# Reading a minibinder's interface with a DjlA-domain protein

The starting design is an 83-residue minibinder with four helices, and it has no reliably modelled position on its target, a co-chaperone DjlA N-terminal domain-containing protein from a Rhodobiaceae bacterium. All structures and binding outcomes here come from computation, and none has been measured.

Target sequence: MTLLNPIDAFIYSMTLSAAIDGEISDKKMNHIYYLIESLPIFQSYENKNADTSINTCIELLRADNNPEDLIALIDKSLNRNSKRIAYTLSVEIMMVDQNFTNEKLRLLEIFENIFQIHSLETTAIKHSVKIKYSDLESEIGEI

Starting binder sequence: MTKIEFVAEFLKIFKAYVEAHANGESTSKQLDQLQKLLEDNPDEEFEEFEVFFDLLKKFDFSNEDLKVFKNVMQKQLDELKAQ

Co-folded model of the target and the binder:
């Protein structure tokens, strides 16, 4: 049994969410790196080997794994509070382009079911992240 | 407090919160009531409502968002009663 350390589990959660619709856009990739550089949960991450973890996750997803197998690995690797963090990071990555596809919605349902996060929590998290990205996206889009 | 009783009481107070928010009135009474309900019921079973309450205090949710949360809580209550 090869569990992920929590940092790699968070990176896998973001990468899987970014890749589910196909190729990861530059905007989503840049946001993954921004979160790794800025969030307190990554401050102890020495070497910043994000590229290795991201590429490994992409290879596993494309090699024939369905998303459930990767999400189950993440689930086994994290305690309860860390699963909430992983879920929130996944929602943040999905909100970057504000284009919610059926594939994104299905992926979130898989996270919710495997992580056992209750519907009030998941609904509140999604709406909180939506607030974060609504007003700034409108103003920043003019740059 | 049973799960049904807790969810029913939380939803009752939250409905009043939504109404006050929609009317542009102070919601501080309802926040105090929700806080006390959570303090009196620290069981792990109610943790999702504690997490929700923390987010409710942190973010200025729209009236539309608050209605969605109300509907989610009502659905949970209905499902508990149907068991």
């Amino acid at each position: 049994m090869t569990l992920l350390n929590p940092i790699d589990a968070f990176i896998y959660s973001m990468t899987l969410s970014a890749a589910i619709d196909g190729e990861i856009s530059d905007k989503k990739m840049n946001h993954i790196y921004y979160l790794i550089e800025s969030l307190p949960i990554f401050q102890s991450y020495e070497n910043k080997n994000a590229d290795t973890s991201i590429n490994t996750c992409i290879e596993l997803l494309r090699a024939d794994n369905n998303p459930e197998d990767l999400i189950a690995l993440i689930d086994k690797s994290l305690n309860r509070n860390s699963k909430r963090i992983a879920y929130t990071l996944s929602v943040e990555i999905m909100m970057v382009d504000q284009n919610f596809t059926n594939e994104k919605l299905r992926l979130l349902e898989i996270f919710e079911n495997i992580f056992q996060i209750h519907s009030l929590e998941t609904t509140a998290i999604k709406h909180s992240v939506k607030i974060k990205y609504s007003d700034l996206e409108s103003e920043i889009g003019e740059i | 407090m049973t799960k049904i009783e807790f969810v029913a009481e939380f939803l009752k107070i939250f409905k009043a919160y939504v109404e006050a928010h929609a009317n542009g009135e102070s919601t501080s009474k309802q926040l105090d009531q929700l806080q006390k309900l959570l303090e009196d019921n620290p069981d792990e079973e109610f943790e999702e409502f504690e997490v929700f309450f923390d987010l409710l205090k942190k973010f200025d949710f729209s009236n539309e968002d608050l209605k969605v949360f109300k509907n989610v809580m009502q659905k949970q209550l209905d499902e508990l009663k149907a068991q």

Each round makes substitutions in the binder and compares the result with the parent, the best design so far.

## Round 1: E48P/F69I

What happens when proline replaces Glu48 in helix 3 and isoleucine replaces Phe69 in helix 4?

Prediction: The pair is predicted to impair binding. Neither design settles convincingly on the target, so contacts cannot explain the loss or assign it to either substitution. The starting design remains the parent.

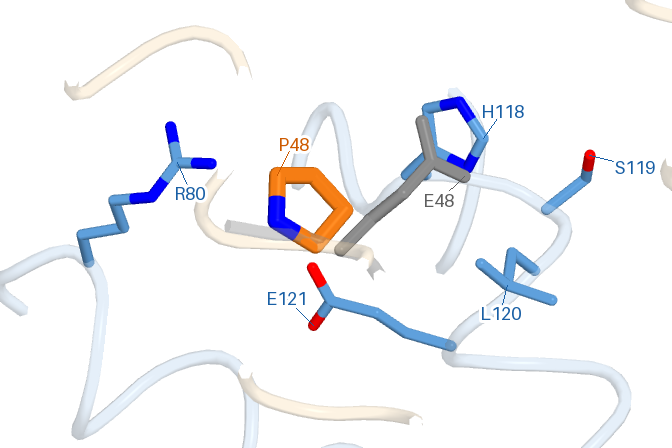
E48P near target Arg80 and His118 to Glu121, with the old side chain gray, the new one orange and target residues blue. These views use one predicted model apiece and draw its polar contacts as dashes; some don't hold up in repeat predictions, and the text doesn't count them.

## Round 2: L55I/F59Y

How does the binder respond to isoleucine at 55 in helix 3 and a tyrosine in the following loop?

Prediction: These substitutions are predicted to improve binding greatly. A well-defined complex now appears, with Ile55 against target Ala124 and Tyr59 against target Ser128. Isoleucine branches closer to the backbone than leucine and may fit better over the small alanine, though this round cannot divide the credit. Both substitutions are carried forward.

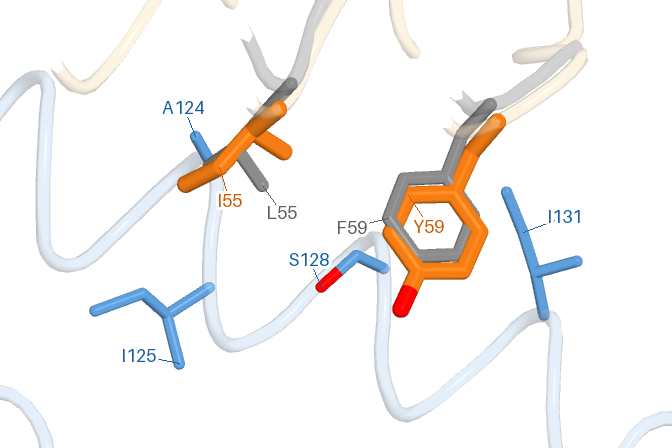
L55I/F59Y with target Ala124, Ile125, Ser128 and Ile131.

## Round 3: E48P

What does proline at 48 do alone, in this new parent?

Prediction: This time it is predicted to improve binding. Glu48 lay against target His118, Leu120 and Glu121 and hydrogen-bonded to the Leu120 backbone. Pro48 keeps only the His118 and Glu121 contacts, while binder Gln76 gains a hydrogen bond to His118. Removing a negative charge beside Glu121 plausibly outweighs what is lost. Pro48 is kept.

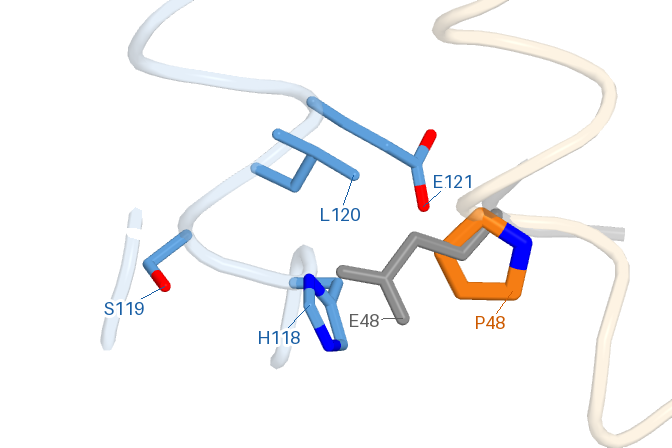
E48P with target His118, Ser119, Leu120 and Glu121.

## Round 4: A22E/Q76N

Does it matter if helix 1 gains a glutamate and residue 76 in helix 4 is shortened?

Prediction: The combination is predicted to improve binding. Position 22 has no lasting target contact before or after, and Asn76 only grazes target His118, where Gln76 made a hydrogen bond. The contacts do not explain the gain, but that bond appears dispensable. Both substitutions join the parent.

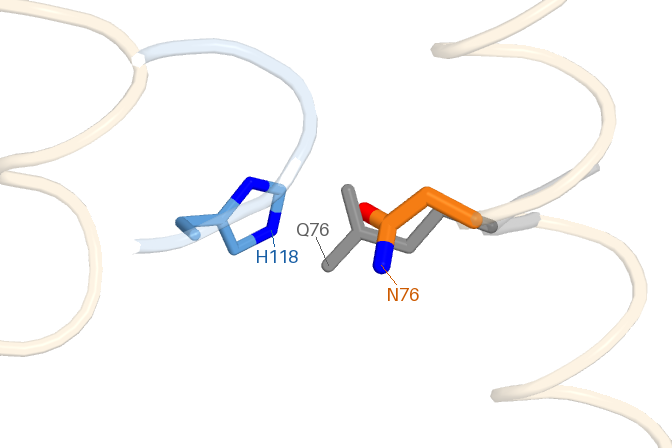
Q76N beside target His118.

## Round 5: T27V/L31M

What follows from placing valine and methionine in helix 2?

Prediction: Binding is predicted to stay about the same. Neither position engages the target steadily with its old or new side chain, which probably explains the indifference. The parent stands.

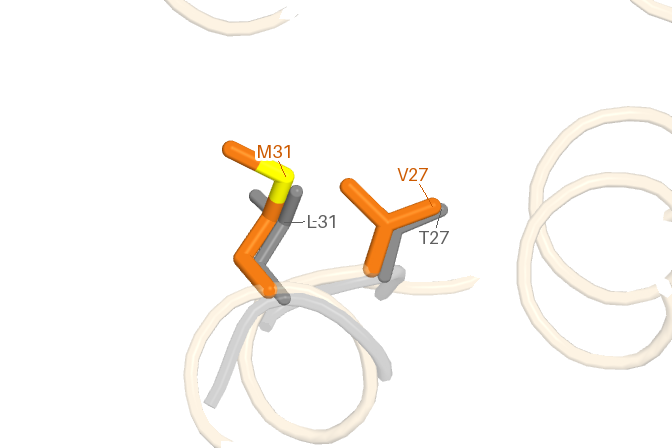
T27V/L31M, with no target residue close enough to draw.

## Round 6: D54G/K67R

What if helix 3 trades an aspartate for glycine while helix 4 swaps one positive residue for another?

Prediction: Little change in binding is predicted. Both positions lack persistent target contacts in either design. Glycine can loosen a helix, but no cost is evident here. Neither substitution is kept.

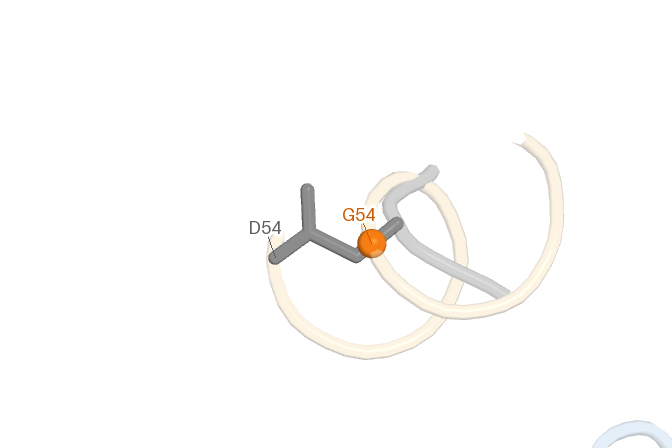
D54G, with no target residue near enough to show.

## Round 7: F61L

How does leucine compare with phenylalanine in the loop between helices 3 and 4?

Prediction: F61L is predicted to impair binding severely. Phe61 rests against target His127, Ser128 and Ile131, and with Leu61 the binder's placement becomes uncertain. Leucine is also hydrophobic, so the ring's breadth and flat shape probably matter. Phe61 stays.

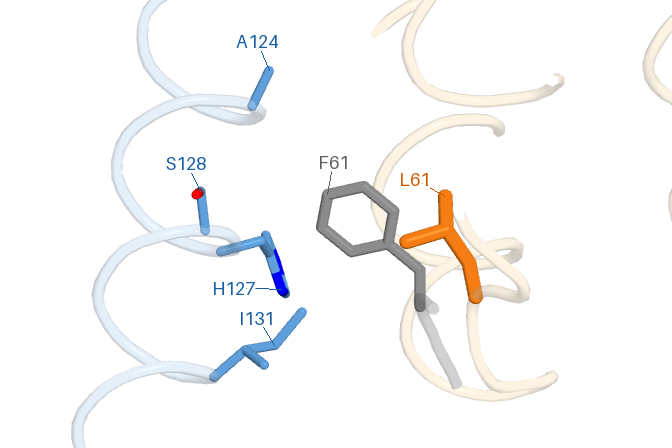
F61L with target Ala124, His127, Ser128 and Ile131.

## Round 8: F49Y/F52V

What happens when one helix 3 phenylalanine gains a hydroxyl and another becomes valine?

Prediction: Together they are predicted to impair binding substantially. Tyr49 still meets target Leu120, but Val52 reaches only Leu120, whereas Phe52 also covered Ala124. Binder Val51, Phe61 and Val72 lose touch with target Glu121, Ser128 and Thr123, respectively. Binder Asn76 gains a hydrogen bond to Ser119, but binder Glu47 approaches the like-charged Glu121.

The interface seems to shift, perhaps because valine leaves a gap, although the hydroxyl could contribute. The parent is retained.

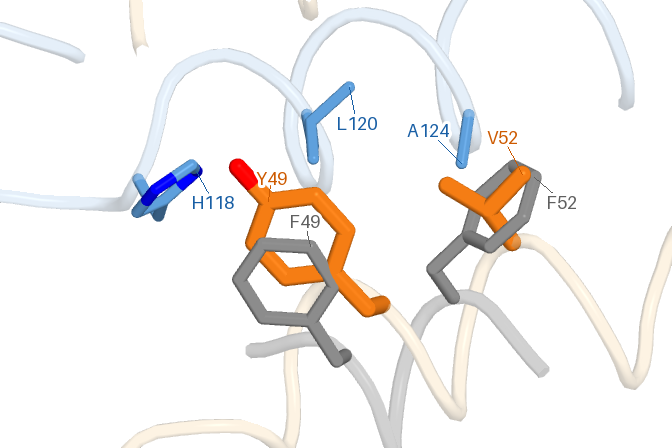
F49Y/F52V with target His118, Leu120 and Ala124.

## Round 9: E44D

What comes of shortening the acidic side chain at 44 in helix 3?

Prediction: The substitution is predicted to leave binding essentially unchanged. The charge is preserved, and neither residue holds a contact with the target. Glu44 remains.

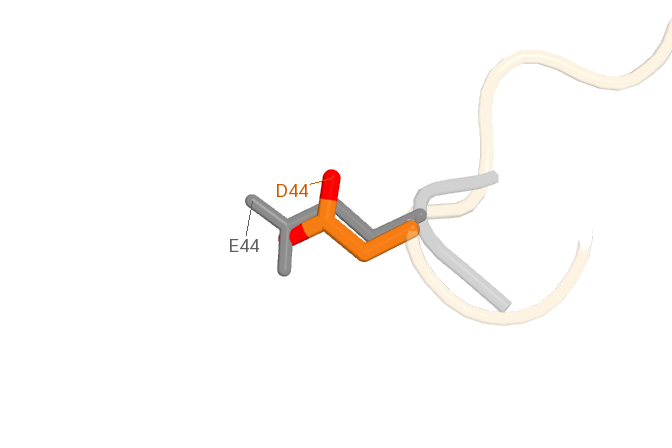
E44D, with no target residue within drawing range.

## Round 10: F61L/V68M

How does Leu61 fare alongside a methionine in helix 4?

Prediction: This pair is predicted to impair binding sharply. In the parent, Val68 and Phe61 both touch target His127, while the variant has no dependable placement. F61L was already very damaging alone, so we learn only that Met68 does not rescue it. Both substitutions are dropped.

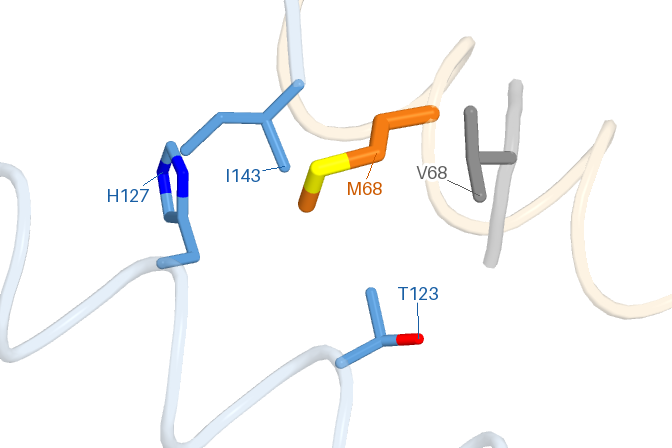
V68M with target Thr123, His127 and Ile143.

## Round 11: Y59F/A82K

What if loop residue 59 returns to phenylalanine and helix 4 gains a lysine near its end?

Prediction: Predicted binding hardly moves. Phe59 lies against target Ser128 and Ile131 just as Tyr59 does, and position 82 forms no stable target contact either way. The hydroxyl seems unnecessary, which indirectly points to Ile55 as the main contributor in round 2. The parent keeps Tyr59 and Ala82.

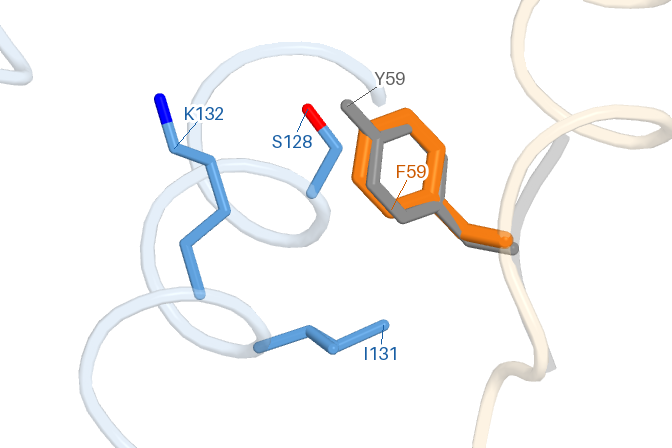
Y59F with target Ser128, Ile131 and Lys132.

## Round 12: E47I/P48F

What is the effect of two bulky hydrophobic residues side by side in helix 3?

Prediction: They are predicted to impair binding greatly. The parent's Glu47 forms salt bridges with target Arg80 and Arg84, and Pro48 sits against His118 and Glu121. The variant cannot be placed with confidence. Isoleucine cannot pair with arginine's charge, and phenylalanine may crowd the space proline occupies, so either could be responsible. Neither is adopted.

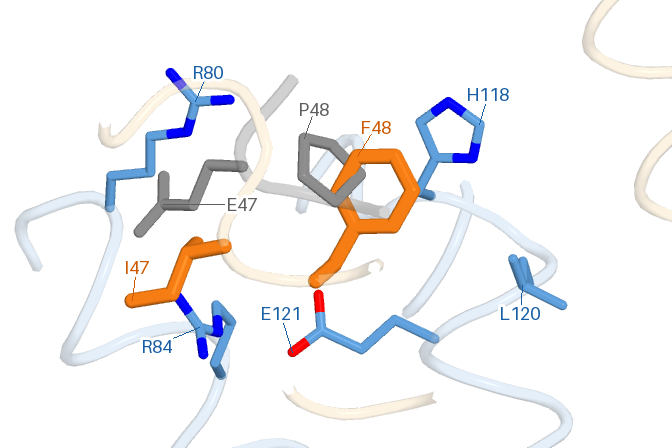
E47I/P48F with target Arg80, Arg84, His118, Leu120 and Glu121.

## Round 13: E47D/V68T

How do aspartate at 47 in helix 3 and threonine at 68 in helix 4 perform?

Prediction: These conservative substitutions are predicted to impair binding heavily, and the modelled complex again loses definition. Aspartate keeps the charge of Glu47 but may be too short to reach target Arg80 and Arg84. Threonine resembles valine in shape but brings a polar group to the contact with target His127. Their effects cannot be separated, and the parent stands.

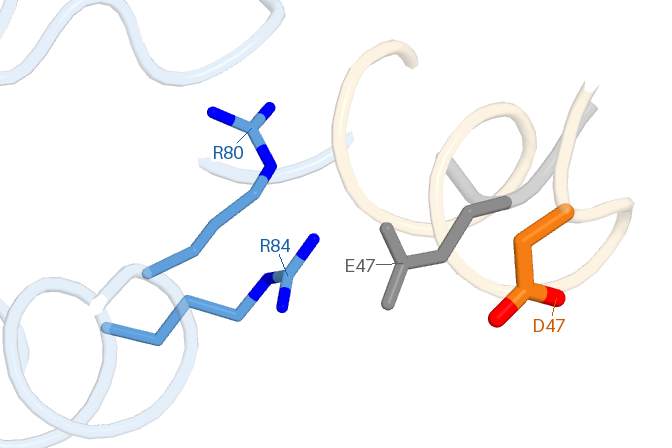
E47D near target Arg80 and Arg84, with the variant laid onto the earlier design's pose.

## Round 14: V51T/I55L

What happens when helix 3 takes threonine at 51 and regains leucine at 55?

Prediction: The pair is predicted to impair binding markedly. Thr51 still touches target Glu121, as Val51 does, and Leu55 keeps the Ala124 contact while adding Ile125. The contacts alone do not explain the loss. A preference for isoleucine's shape would agree with round 2, but the added polarity at 51 may also matter. Val51 and Ile55 stay.

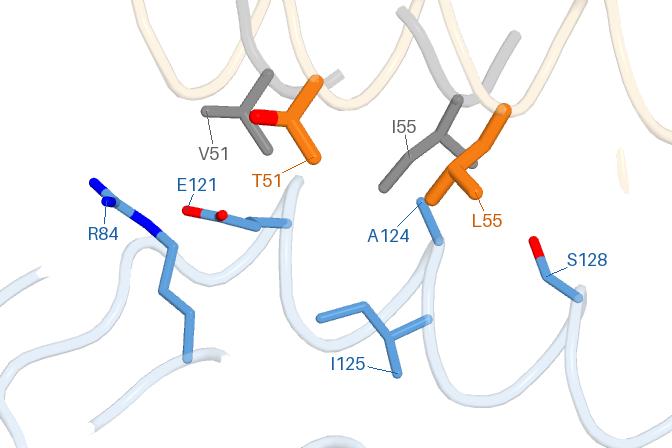
V51T/I55L with target Arg84, Glu121, Ala124, Ile125 and Ser128.

## Round 15: K67R

What does arginine at 67 in helix 4 do by itself?

Prediction: No appreciable change in binding is predicted, matching round 6. Both side chains are positive, and neither has a steady partner on the target. Lys67 is retained.

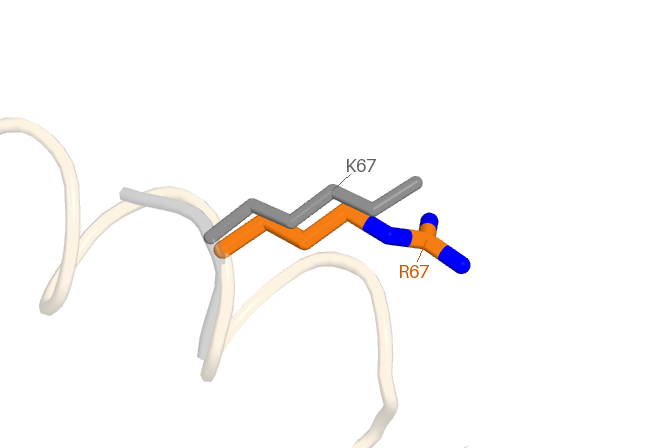
K67R, with no target residue close enough to appear.

## Round 16: F61N

How does a small polar residue behave at loop position 61?

Prediction: Asparagine is predicted to impair binding severely. The ring that met target His127, Ser128 and Ile131 is gone, and the binder has no clear resting place. As with leucine, the likely cause is the loss of a broad aromatic surface. Phe61 is kept.

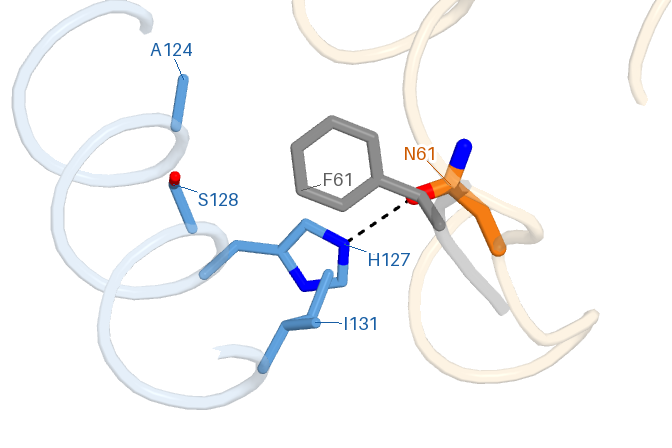
F61N with target Ala124, His127, Ser128 and Ile131.

## The best design

The best design comes from round 4 and carries A22E/E48P/L55I/F59Y/Q76N. It is predicted to bind far better than the start, with a confidently modelled interface.

Final binder sequence: MTKIEFVAEFLKIFKAYVEAHENGESTSKQLDQLQKLLEDNPDEEFEPFEVFFDILKKYDFSNEDLKVFKNVMQKNLDELKAQ

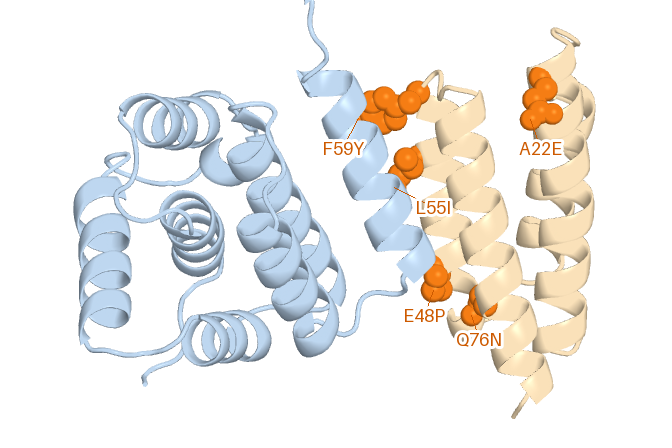
The final complex, with the target pale blue, the binder pale orange and side chains that differ from the start as orange spheres.

## What this target wants

The predictions favor a largely hydrophobic face, built from binder helices 3 and 4 and their connecting loop, against the target helix spanning Ser119 to Ile131. Binder Phe49, Phe52, Val72 and Met73 surround target Leu120, while Phe52, Ile55 and Phe69 cover Ala124. Further along, phenylalanine at 61 is the clearest preference, and position 59 accepts either tyrosine or phenylalanine.

Near target Glu121, the models favor compact, uncharged residues, Pro48 and Val51. Charges suit the edges: binder Glu47 pairs with target Arg80 and Arg84, and binder Asp65, never varied, pairs with Lys130 and hydrogen-bonds to His127, which Val68 also touches.

The predictions argue against leucine or asparagine at 61 and glutamate at 48. On evidence from paired substitutions only, they also discourage shortening or neutralizing Glu47, enlarging Pro48, altering Phe49 and Phe52, adding polarity at 51 or 68, and restoring leucine at 55. Here, even a chemically similar side chain can carry a large predicted cost.